# Nanobody mutations at the interface with a pentatricopeptide repeat protein

Target, a pentatricopeptide repeat-containing protein from fabids (possibly a single domain): MHRFYVPVDSFSLLFTIKACTQLGSPAVIQHLHGHIVKIGLSYNVYVATSLLHAYVVASFEHACALFDELTERNTVTWNTMISGYSRYGDVETARGVFEEMPLRDIASWSTMIAHSCVRE

Starting nanobody, numbered sequentially along the chain: QVQLQESGGGLVQPGGSLRLSCAASGRSISIYRVSWFRQAPGKEREFVAVAGISGGRTFYADSVQGRFTVSRDDAKNTVYLQMNSLKPEDTAVYYCAIEPPGSRPGRADYWGQGTQVTVSS

Backbone model:
Amino acid sequence: MHRFYVPVDSFSLLFTIKACTQLGSPAVIQHLHGHIVKIGLSYNVYVATSLLHAYVVASFEHACALFDELTERNTVTWNTMISGYSRYGDVETARGVFEEMPLRDIASWSTMIAHSCVRE
Amino acid sequence: QVQLQESGGGLVQPGGSLRLSCAASGRSISIYRVSWFRQAPGKEREFVAVAGISGGRTFYADSVQGRFTVSRDDAKNTVYLQMNSLKPEDTAVYYCAIEPPGSRPGRADYWGQGTQVTVSS
Repeated sequence: MHRFYVPVDSFSLLFTIKACTQLGSPAVIQHLHGHIVKIGLSYNVYVATSLLHAYVVASFEHACALFDELTERNTVTWNTMISGYSRYGDVETARGVFEEMPLRDIASWSTMIAHSCVRE
Repeated sequence: QVQLQESGGGLVQPGGSLRLSCAASGRSISIYRVSWFRQAPGKEREFVAVAGISGGRTFYADSVQGRFTVSRDDAKNTVYLQMNSLKPEDTAVYYCAIEPPGSRPGRADYWGQGTQVTVSS
């Protein structure tokens, strides 16, 4: 059964999202985001994670909105936002995000340690 | 540090309207979910409404659905609560709050001072 439902369009979208991230254009990423919603892939965790990363690069406001609307968050989405708030200069919010994580990994701790050392 | 200042409260007759404002300083609210709560005397603080981040969804408590509207003006760093068809049961101190990213709705880290709304004939 799984062999019949490998979502080829999802993998194509991931490559497209990665390419659009390199352009750094919020408008292009928003257009792609609208398409992802229209075709029903907005809840695919791999698509959502890639889109979140693209927004962190291009428009942090849109990244925050996407993160807030996610129904499923994984370690990558949490760590992406911790790093995003740190680059935005909001150390207290990055710490708050870290404290809200249900499961932390070594990348989560490394991000917070580096951020705290830089601010100190 | 963020400071939140509510305003626009007052005395109003049943059926009347008020518009509350929540002005933020020290931090831009454009990347945060902002919510309204209220607390009647002798009761626990209860959720009223939430303004989602930039085009995000709004949610309302059942008791205010259809009568209250939340909105935001990120350029003015302000969130509004339009309250129509007010009832004596709406009498409370109204607070705005910034909710932590990734938290459940209704969890708040930063609170305003509150503004009193009194609905009586």

All structures and effects on binding described here were computed, and none has been tested by experiment.

## CDR1 and its polar contacts

The starting design served as the first reference. Trial 1 made the mutation Y32->T in CDR1, where the tyrosine lay against target T93 and hydrogen-bonded to both D90 and T93. By the model, the variant was far less likely to bind, and it was set aside. No reliable pose emerged. Threonine has a hydroxyl too, but is probably too short to stand in for the ring and reach the same partners.

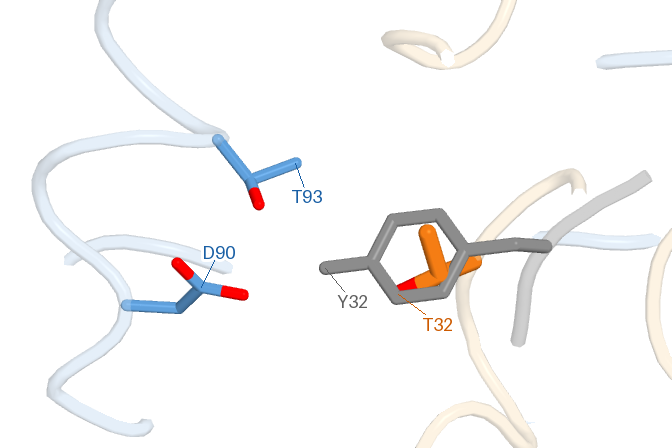
Binder Y32->T beside target D90 and T93, with the old side chain in gray, the new one in orange and target residues in blue. Throughout, dashed lines are the polar contacts of just the one model drawn; the discussion ignores those that don't recur across predictions.

In trial 2, R33->G replaced an arginine that rested on target D68 and formed a salt bridge with it. The predicted chance of binding fell sharply. The variant could not be placed with confidence, plausibly because glycine gave up both the charge pairing and the side-chain surface that had covered D68.

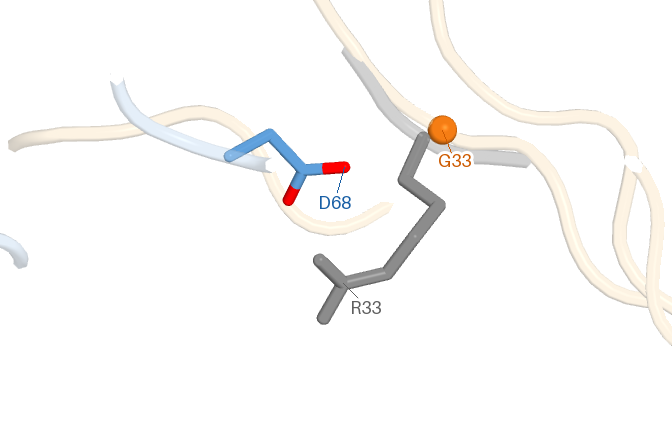
Binder R33->G near target D68, with the variant laid onto the reference pose.

Trial 3 combined S30->D with S103->D in CDR3. Binder S30 hydrogen-bonded to target E61, while S103 only grazed target E100. The model rated the pair much less likely to bind and gave no dependable pose. Each mutation put a carboxylate near a glutamate, so repulsion was a reasonable explanation, although the two effects could not be separated.

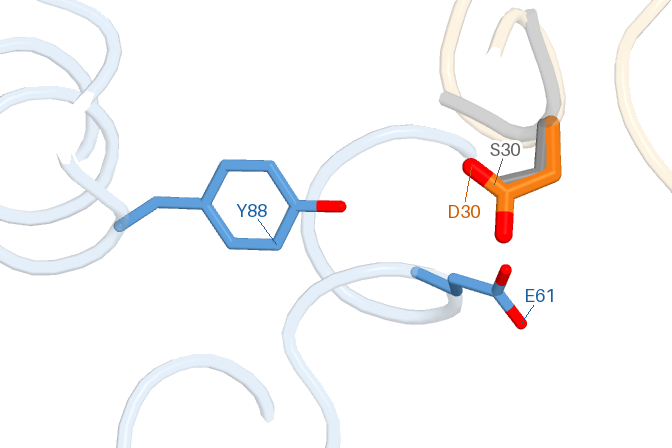
Binder S30->D near target E61 and Y88, with the variant laid onto the reference pose.

Trial 4 introduced Y32->R and S103->K, replacing the tyrosine bonded to target D90 and T93 and the serine at the edge of target E100. Binding again became far less likely in the model, which found no convincing pose. Positive charges might have suited these acidic neighbors, but any such benefit was outweighed. Given trial 1, loss of the tyrosine was the likelier cause.

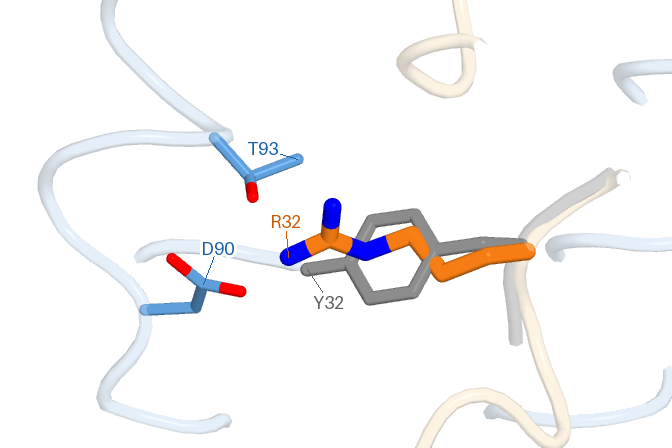
Binder Y32->R near target D90 and T93, with the variant laid onto the reference pose.

## The hydrophobic patch and the loop glycines

Trial 5 paired I31->L with G56->S in CDR2. The isoleucine nestled among target F60, E61, C64, Y85 and Y88, whereas the glycine made only marginal contact with target E69. This variant was modeled as less likely to bind, and its pose was uncertain. Leucine branches farther from the backbone than isoleucine and may have fitted the largely hydrophobic patch less well, though the serine could also have been responsible.

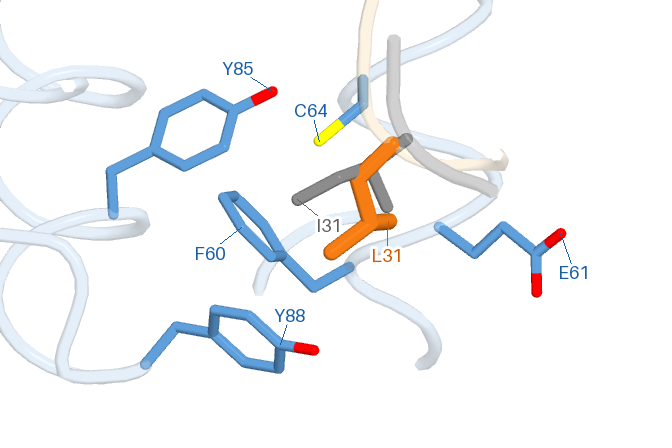
Binder I31->L among target F60, E61, C64, Y85 and Y88.

In trial 6, G56->D was accompanied by G102->L in CDR3. Binder G56 skimmed target E69, and G102 lay just within reach of target F67, R73 and W78. The model judged binding far less likely and settled on no trustworthy pose. The aspartate may have been repelled by E69, or the leucine may have disturbed a loop that needed the small size and backbone freedom of glycine.

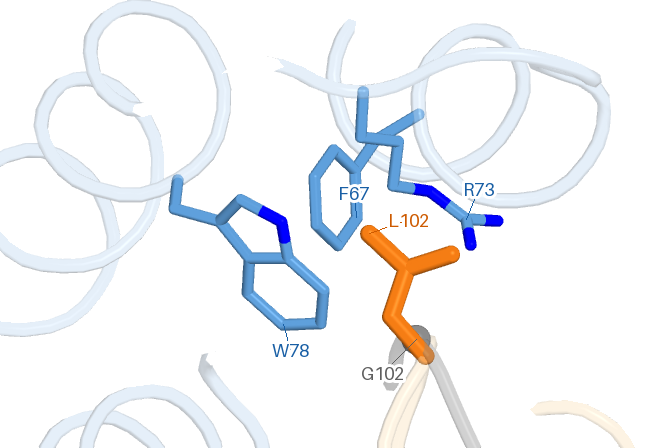
Binder G102->L near target F67, R73 and W78, with the variant laid onto the reference pose.

## CDR3 along the target helices

Trial 7 tested D109->T, at a CDR3 position that had no consistent contact with the target. The variant was more likely to bind, by the model, and became the reference. The threonine now lay against target E92. Elsewhere, binder R27 lost its salt bridge to target D90, and binder P101 lost contact with target V97. Removing a negative charge probably let this end of the loop approach the acidic E92, a benefit that appeared to outweigh those losses.

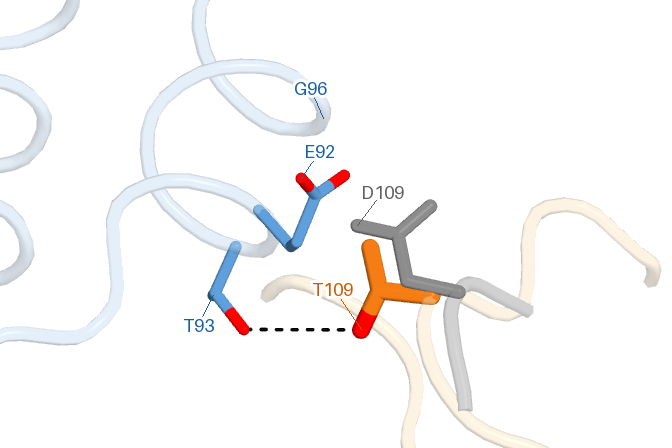
Binder D109->T near target E92, T93 and G96, with the previous binder laid onto the new pose.

In trial 8, P101->M replaced a proline that, in the new reference, sat against target F67, D68 and Y85. Predicted binding became much less likely, with no reliable pose to inspect. Proline offers a compact nonpolar surface and also restrains the backbone, and a long, flexible methionine presumably could not serve both purposes.

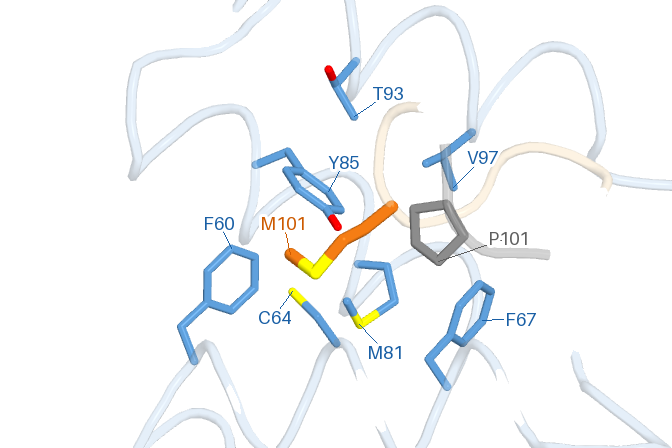
Binder P101->M near target F60, C64, F67, M81, Y85, T93 and V97, with the variant laid onto the reference pose.

Trial 9 combined P101->R, at the same proline, with Y110->L, at a tyrosine that leaned on target D90 and hydrogen-bonded to it. The model found this variant far less likely to bind and could not position it confidently. Leucine cannot make the tyrosine's hydrogen bond, but trial 8 suggested that losing the proline could have been enough, even with target D68 nearby as a possible partner for arginine.

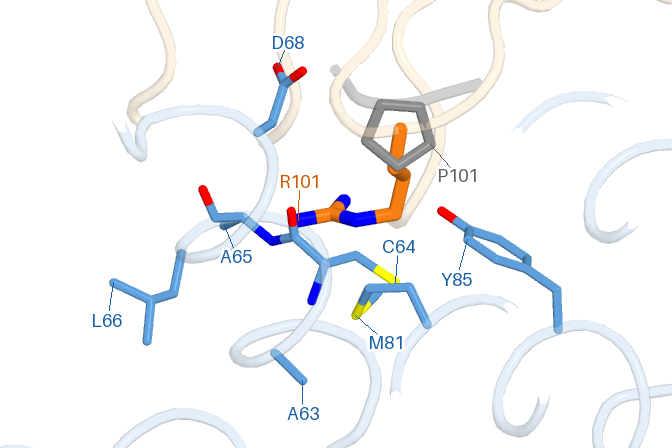
Binder P101->R near target A63, C64, A65, L66, D68, M81 and Y85, with the variant laid onto the reference pose.

## CDR2 and the contact with target E100

Trial 10 introduced I53->V and S103->V. Binder I53 in CDR2 covered target C64, A65 and D68, and S103 by now rested against target E100. The modeled likelihood of binding rose, and both mutations were carried into a new reference.

V53 kept the isoleucine's contacts and added a backbone hydrogen bond to D68, while V103 stayed against E100. Binder P100 traded target G96 for T93, and P101 reached target C64. Binder Y32 lay less closely on target D90, and binder R33 came near the like-charged target R73. The shorter side chain at 53 may have let the backbone approach the helix, and valine at 103 offered more nonpolar surface, but neither was tested alone.

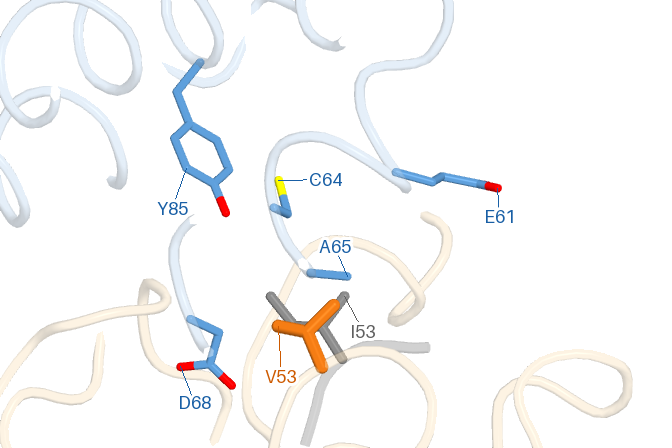
Binder I53->V near target E61, C64, A65, D68 and Y85.

## CDR1 and the rim of the interface

Trial 11 made R27->Y. The arginine lay along target D90 and hydrogen-bonded to the backbone of target G89. By the model, the variant was far less likely to bind. Yet the tyrosine kept that hydrogen bond and touched Y88, G89 and D90, while binder S28 gained a backbone hydrogen bond to target Y88. These contacts did not explain the decline, although losing a positive charge beside D90 may have contributed.

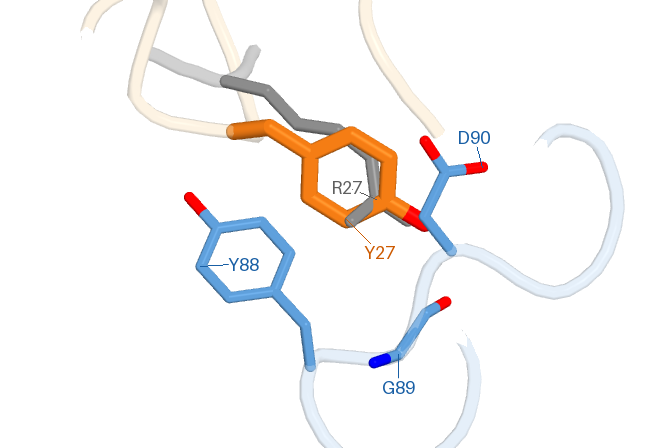
Binder R27->Y beside target Y88, G89 and D90.

In trial 12, S30->T added a methyl group to a serine that touched target E61 and hydrogen-bonded to it. The predicted chance of binding was essentially unchanged, and the reference was retained. Threonine stayed against E61 without the hydrogen bond. That bond therefore seemed dispensable, at least when a small neutral residue held the position.

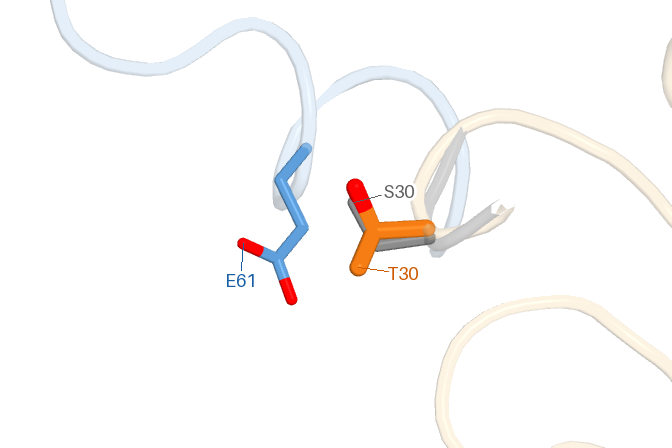
Binder S30->T beside target E61.

Trial 13 tested R107->H in CDR3, where the arginine lay against target E100 and formed a salt bridge with it. The model rated the variant about as likely to bind as the reference, and it was not adopted. Histidine hydrogen-bonded to E100 instead, suggesting that a polar partner at this position could serve about as well as a full positive charge.

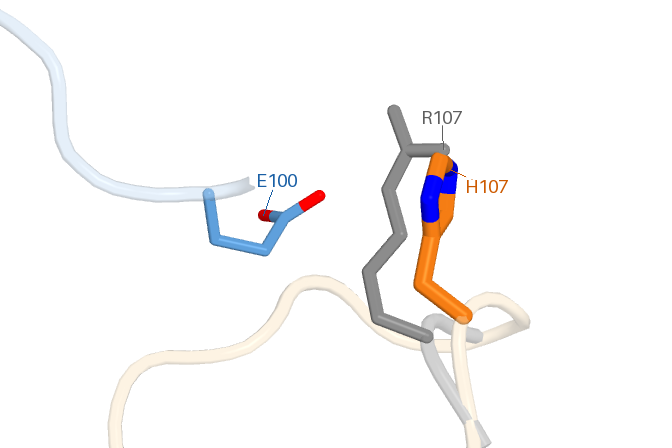
Binder R107->H beside target E100.

Trial 14 brought together I31->L and Y32->V. Binder I31 occupied the patch formed by target F60, E61, C64, Y85 and Y88, with a backbone hydrogen bond to Y85. Binder Y32 touched target Y85 and T93 and hydrogen-bonded to D90. The pair was less likely to bind, by the model.

L31 kept the backbone bond, but neither new side chain lay against Y85, and V32 touched only T93. Binder R27 left target G89 and D90 for a hydrogen bond to T93, while binder S54 and P100 gained contacts with target E61 and G96, respectively. These gains apparently did not make up for the poorer coverage of Y85 and D90, though the share of each mutation was unknown.

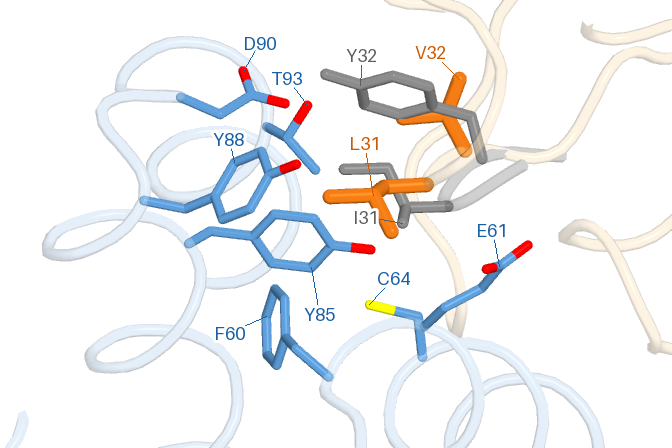
Binder I31->L and Y32->V near target F60, E61, C64, Y85, Y88, D90 and T93.

## The CDR2 and CDR3 flanks

In trial 15, S54->M and V103->M lengthened a serine that just brushed target A65 and the valine that rested on target E100. The modeled prospect of binding stayed about level, so neither mutation was kept. M54 spread over target E61, H62 and A65, and M103 touched G96 as well as E100. Binder R104 came to lie against E100 in place of R107. These flanks seemed to have room for larger side chains, but the added surface brought no net benefit.

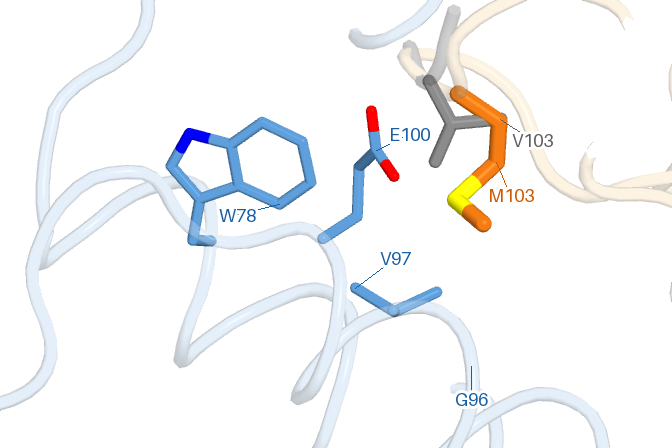
Binder V103->M near target W78, G96, V97 and E100.

Trial 16 made G102->Y on its own, at the glycine that lightly touched target F67, D68, R73 and W78. The model considered binding far less likely. The new ring did lie against R73 and W78, but binder R107 no longer rested on target E100. As with the leucine in trial 6, a bulky residue may have strained or displaced a loop that depended on glycine.

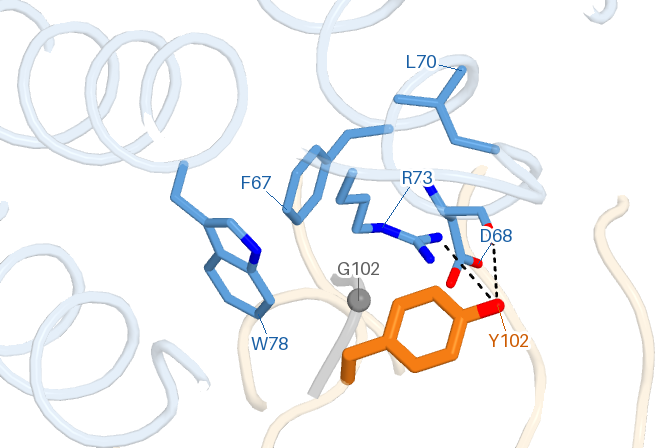
Binder G102->Y near target F67, D68, L70, R73 and W78.

## Position 32 and the start of CDR3

Trial 17 tested Y32->L, replacing the ring that touched target Y85 and T93 and hydrogen-bonded to D90. The predicted likelihood of binding dropped steeply. Leucine kept only the T93 contact, binder V53 lost its backbone bond to target D68, and binder Y110 took over from T109 against target E92. Together with the threonine, arginine and valine variants, this suggested that the position needed an aromatic ring with a hydrogen-bonding tip.

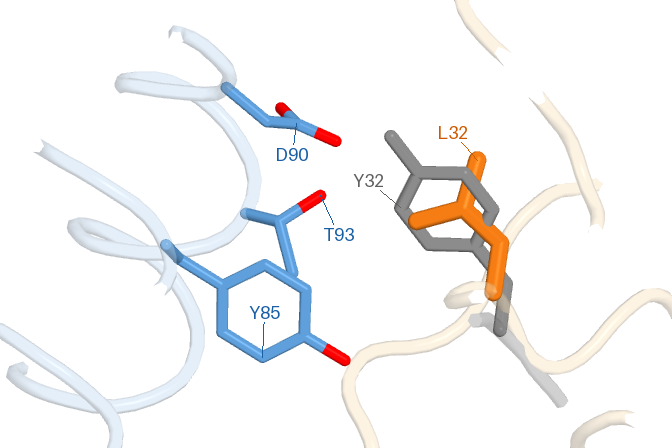
Binder Y32->L near target Y85, D90 and T93.

In trial 18, E99->G removed the side chain of a binder glutamate in CDR3 that made no persistent contact with the target. By the model, the variant was more likely to bind, and it became the reference. The glycine made no steady contact either. However, binder R27 gained contact with target Y88, V103 reached target V97, and R104 replaced R107 against target E100. The effect was presumably indirect, arising from less negative charge near an acidic surface, from added freedom in the loop, or from both.

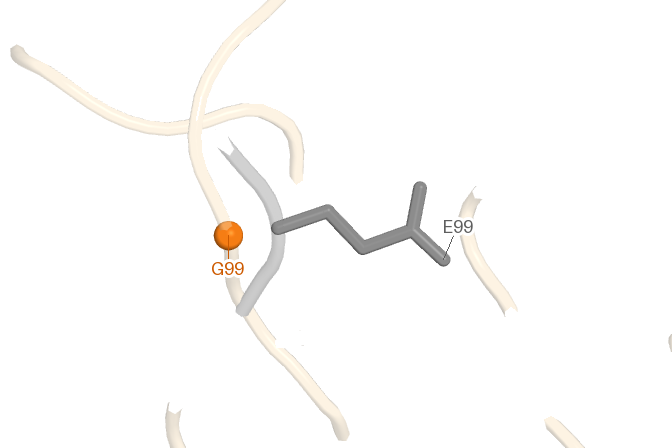
Binder E99->G, with no target residue close enough to be drawn.

## The resulting interface

The best design overall was that of trial 18, carrying I53->V, E99->G, S103->V and D109->T. It was predicted to be far more likely to bind than the starting nanobody, although confidence in its modeled interface was only moderate.

Its sequence: QVQLQESGGGLVQPGGSLRLSCAASGRSISIYRVSWFRQAPGKEREFVAVAGVSGGRTFYADSVQGRFTVSRDDAKNTVYLQMNSLKPEDTAVYYCAIGPPGVRPGRATYWGQGTQVTVSS

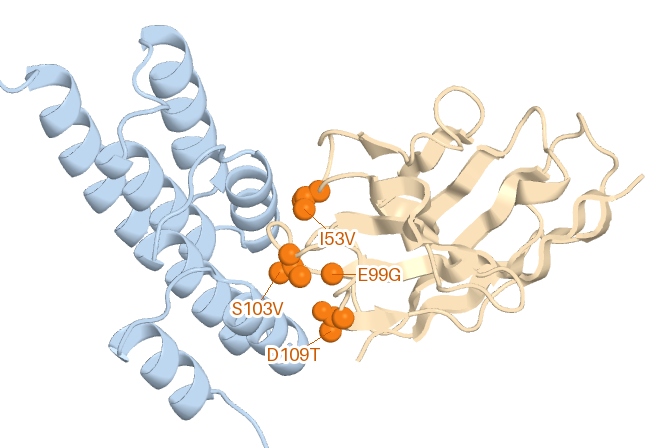
The final complex, with the target in pale blue, the binder in pale orange and side chains that differ from the start as orange spheres.

The predictions favored a binder that covered the nonpolar parts of the target helices with closely fitting side chains and met the surrounding acidic residues with positive or polar groups. In CDR1, this meant isoleucine at 31 against target F60, C64, Y85 and Y88, and tyrosine at 32 linking Y85 and T93 to D90. Arginine was favored at 33 for the salt bridge to target D68, and at 27 beside the G89–D90 loop.

In CDR2, a compact valine at 53 suited target C64, A65 and D68. In CDR3, the model favored the rigid proline at 101 against target C64 and F67, followed by glycine at 102, and neutral residues at 99 and 109. Binder P100 and V103 covered target V97, R104 paired with E100, T109 met E92 and T93, and Y110 hydrogen-bonded to D90, although the separate contributions of P100, V103, R104 and Y110 were not established. Positions 30, 54, 103 and 107 appeared to allow some variation.

The predictions argued against adding acidic side chains near the target's glutamates, replacing binder Y32, R33 or P101, and placing bulk at 102. They also gave no reason to pursue extra contacts for their own sake, since larger residues at 27, 54, 102 and 103 touched more of the target without making modeled binding more likely.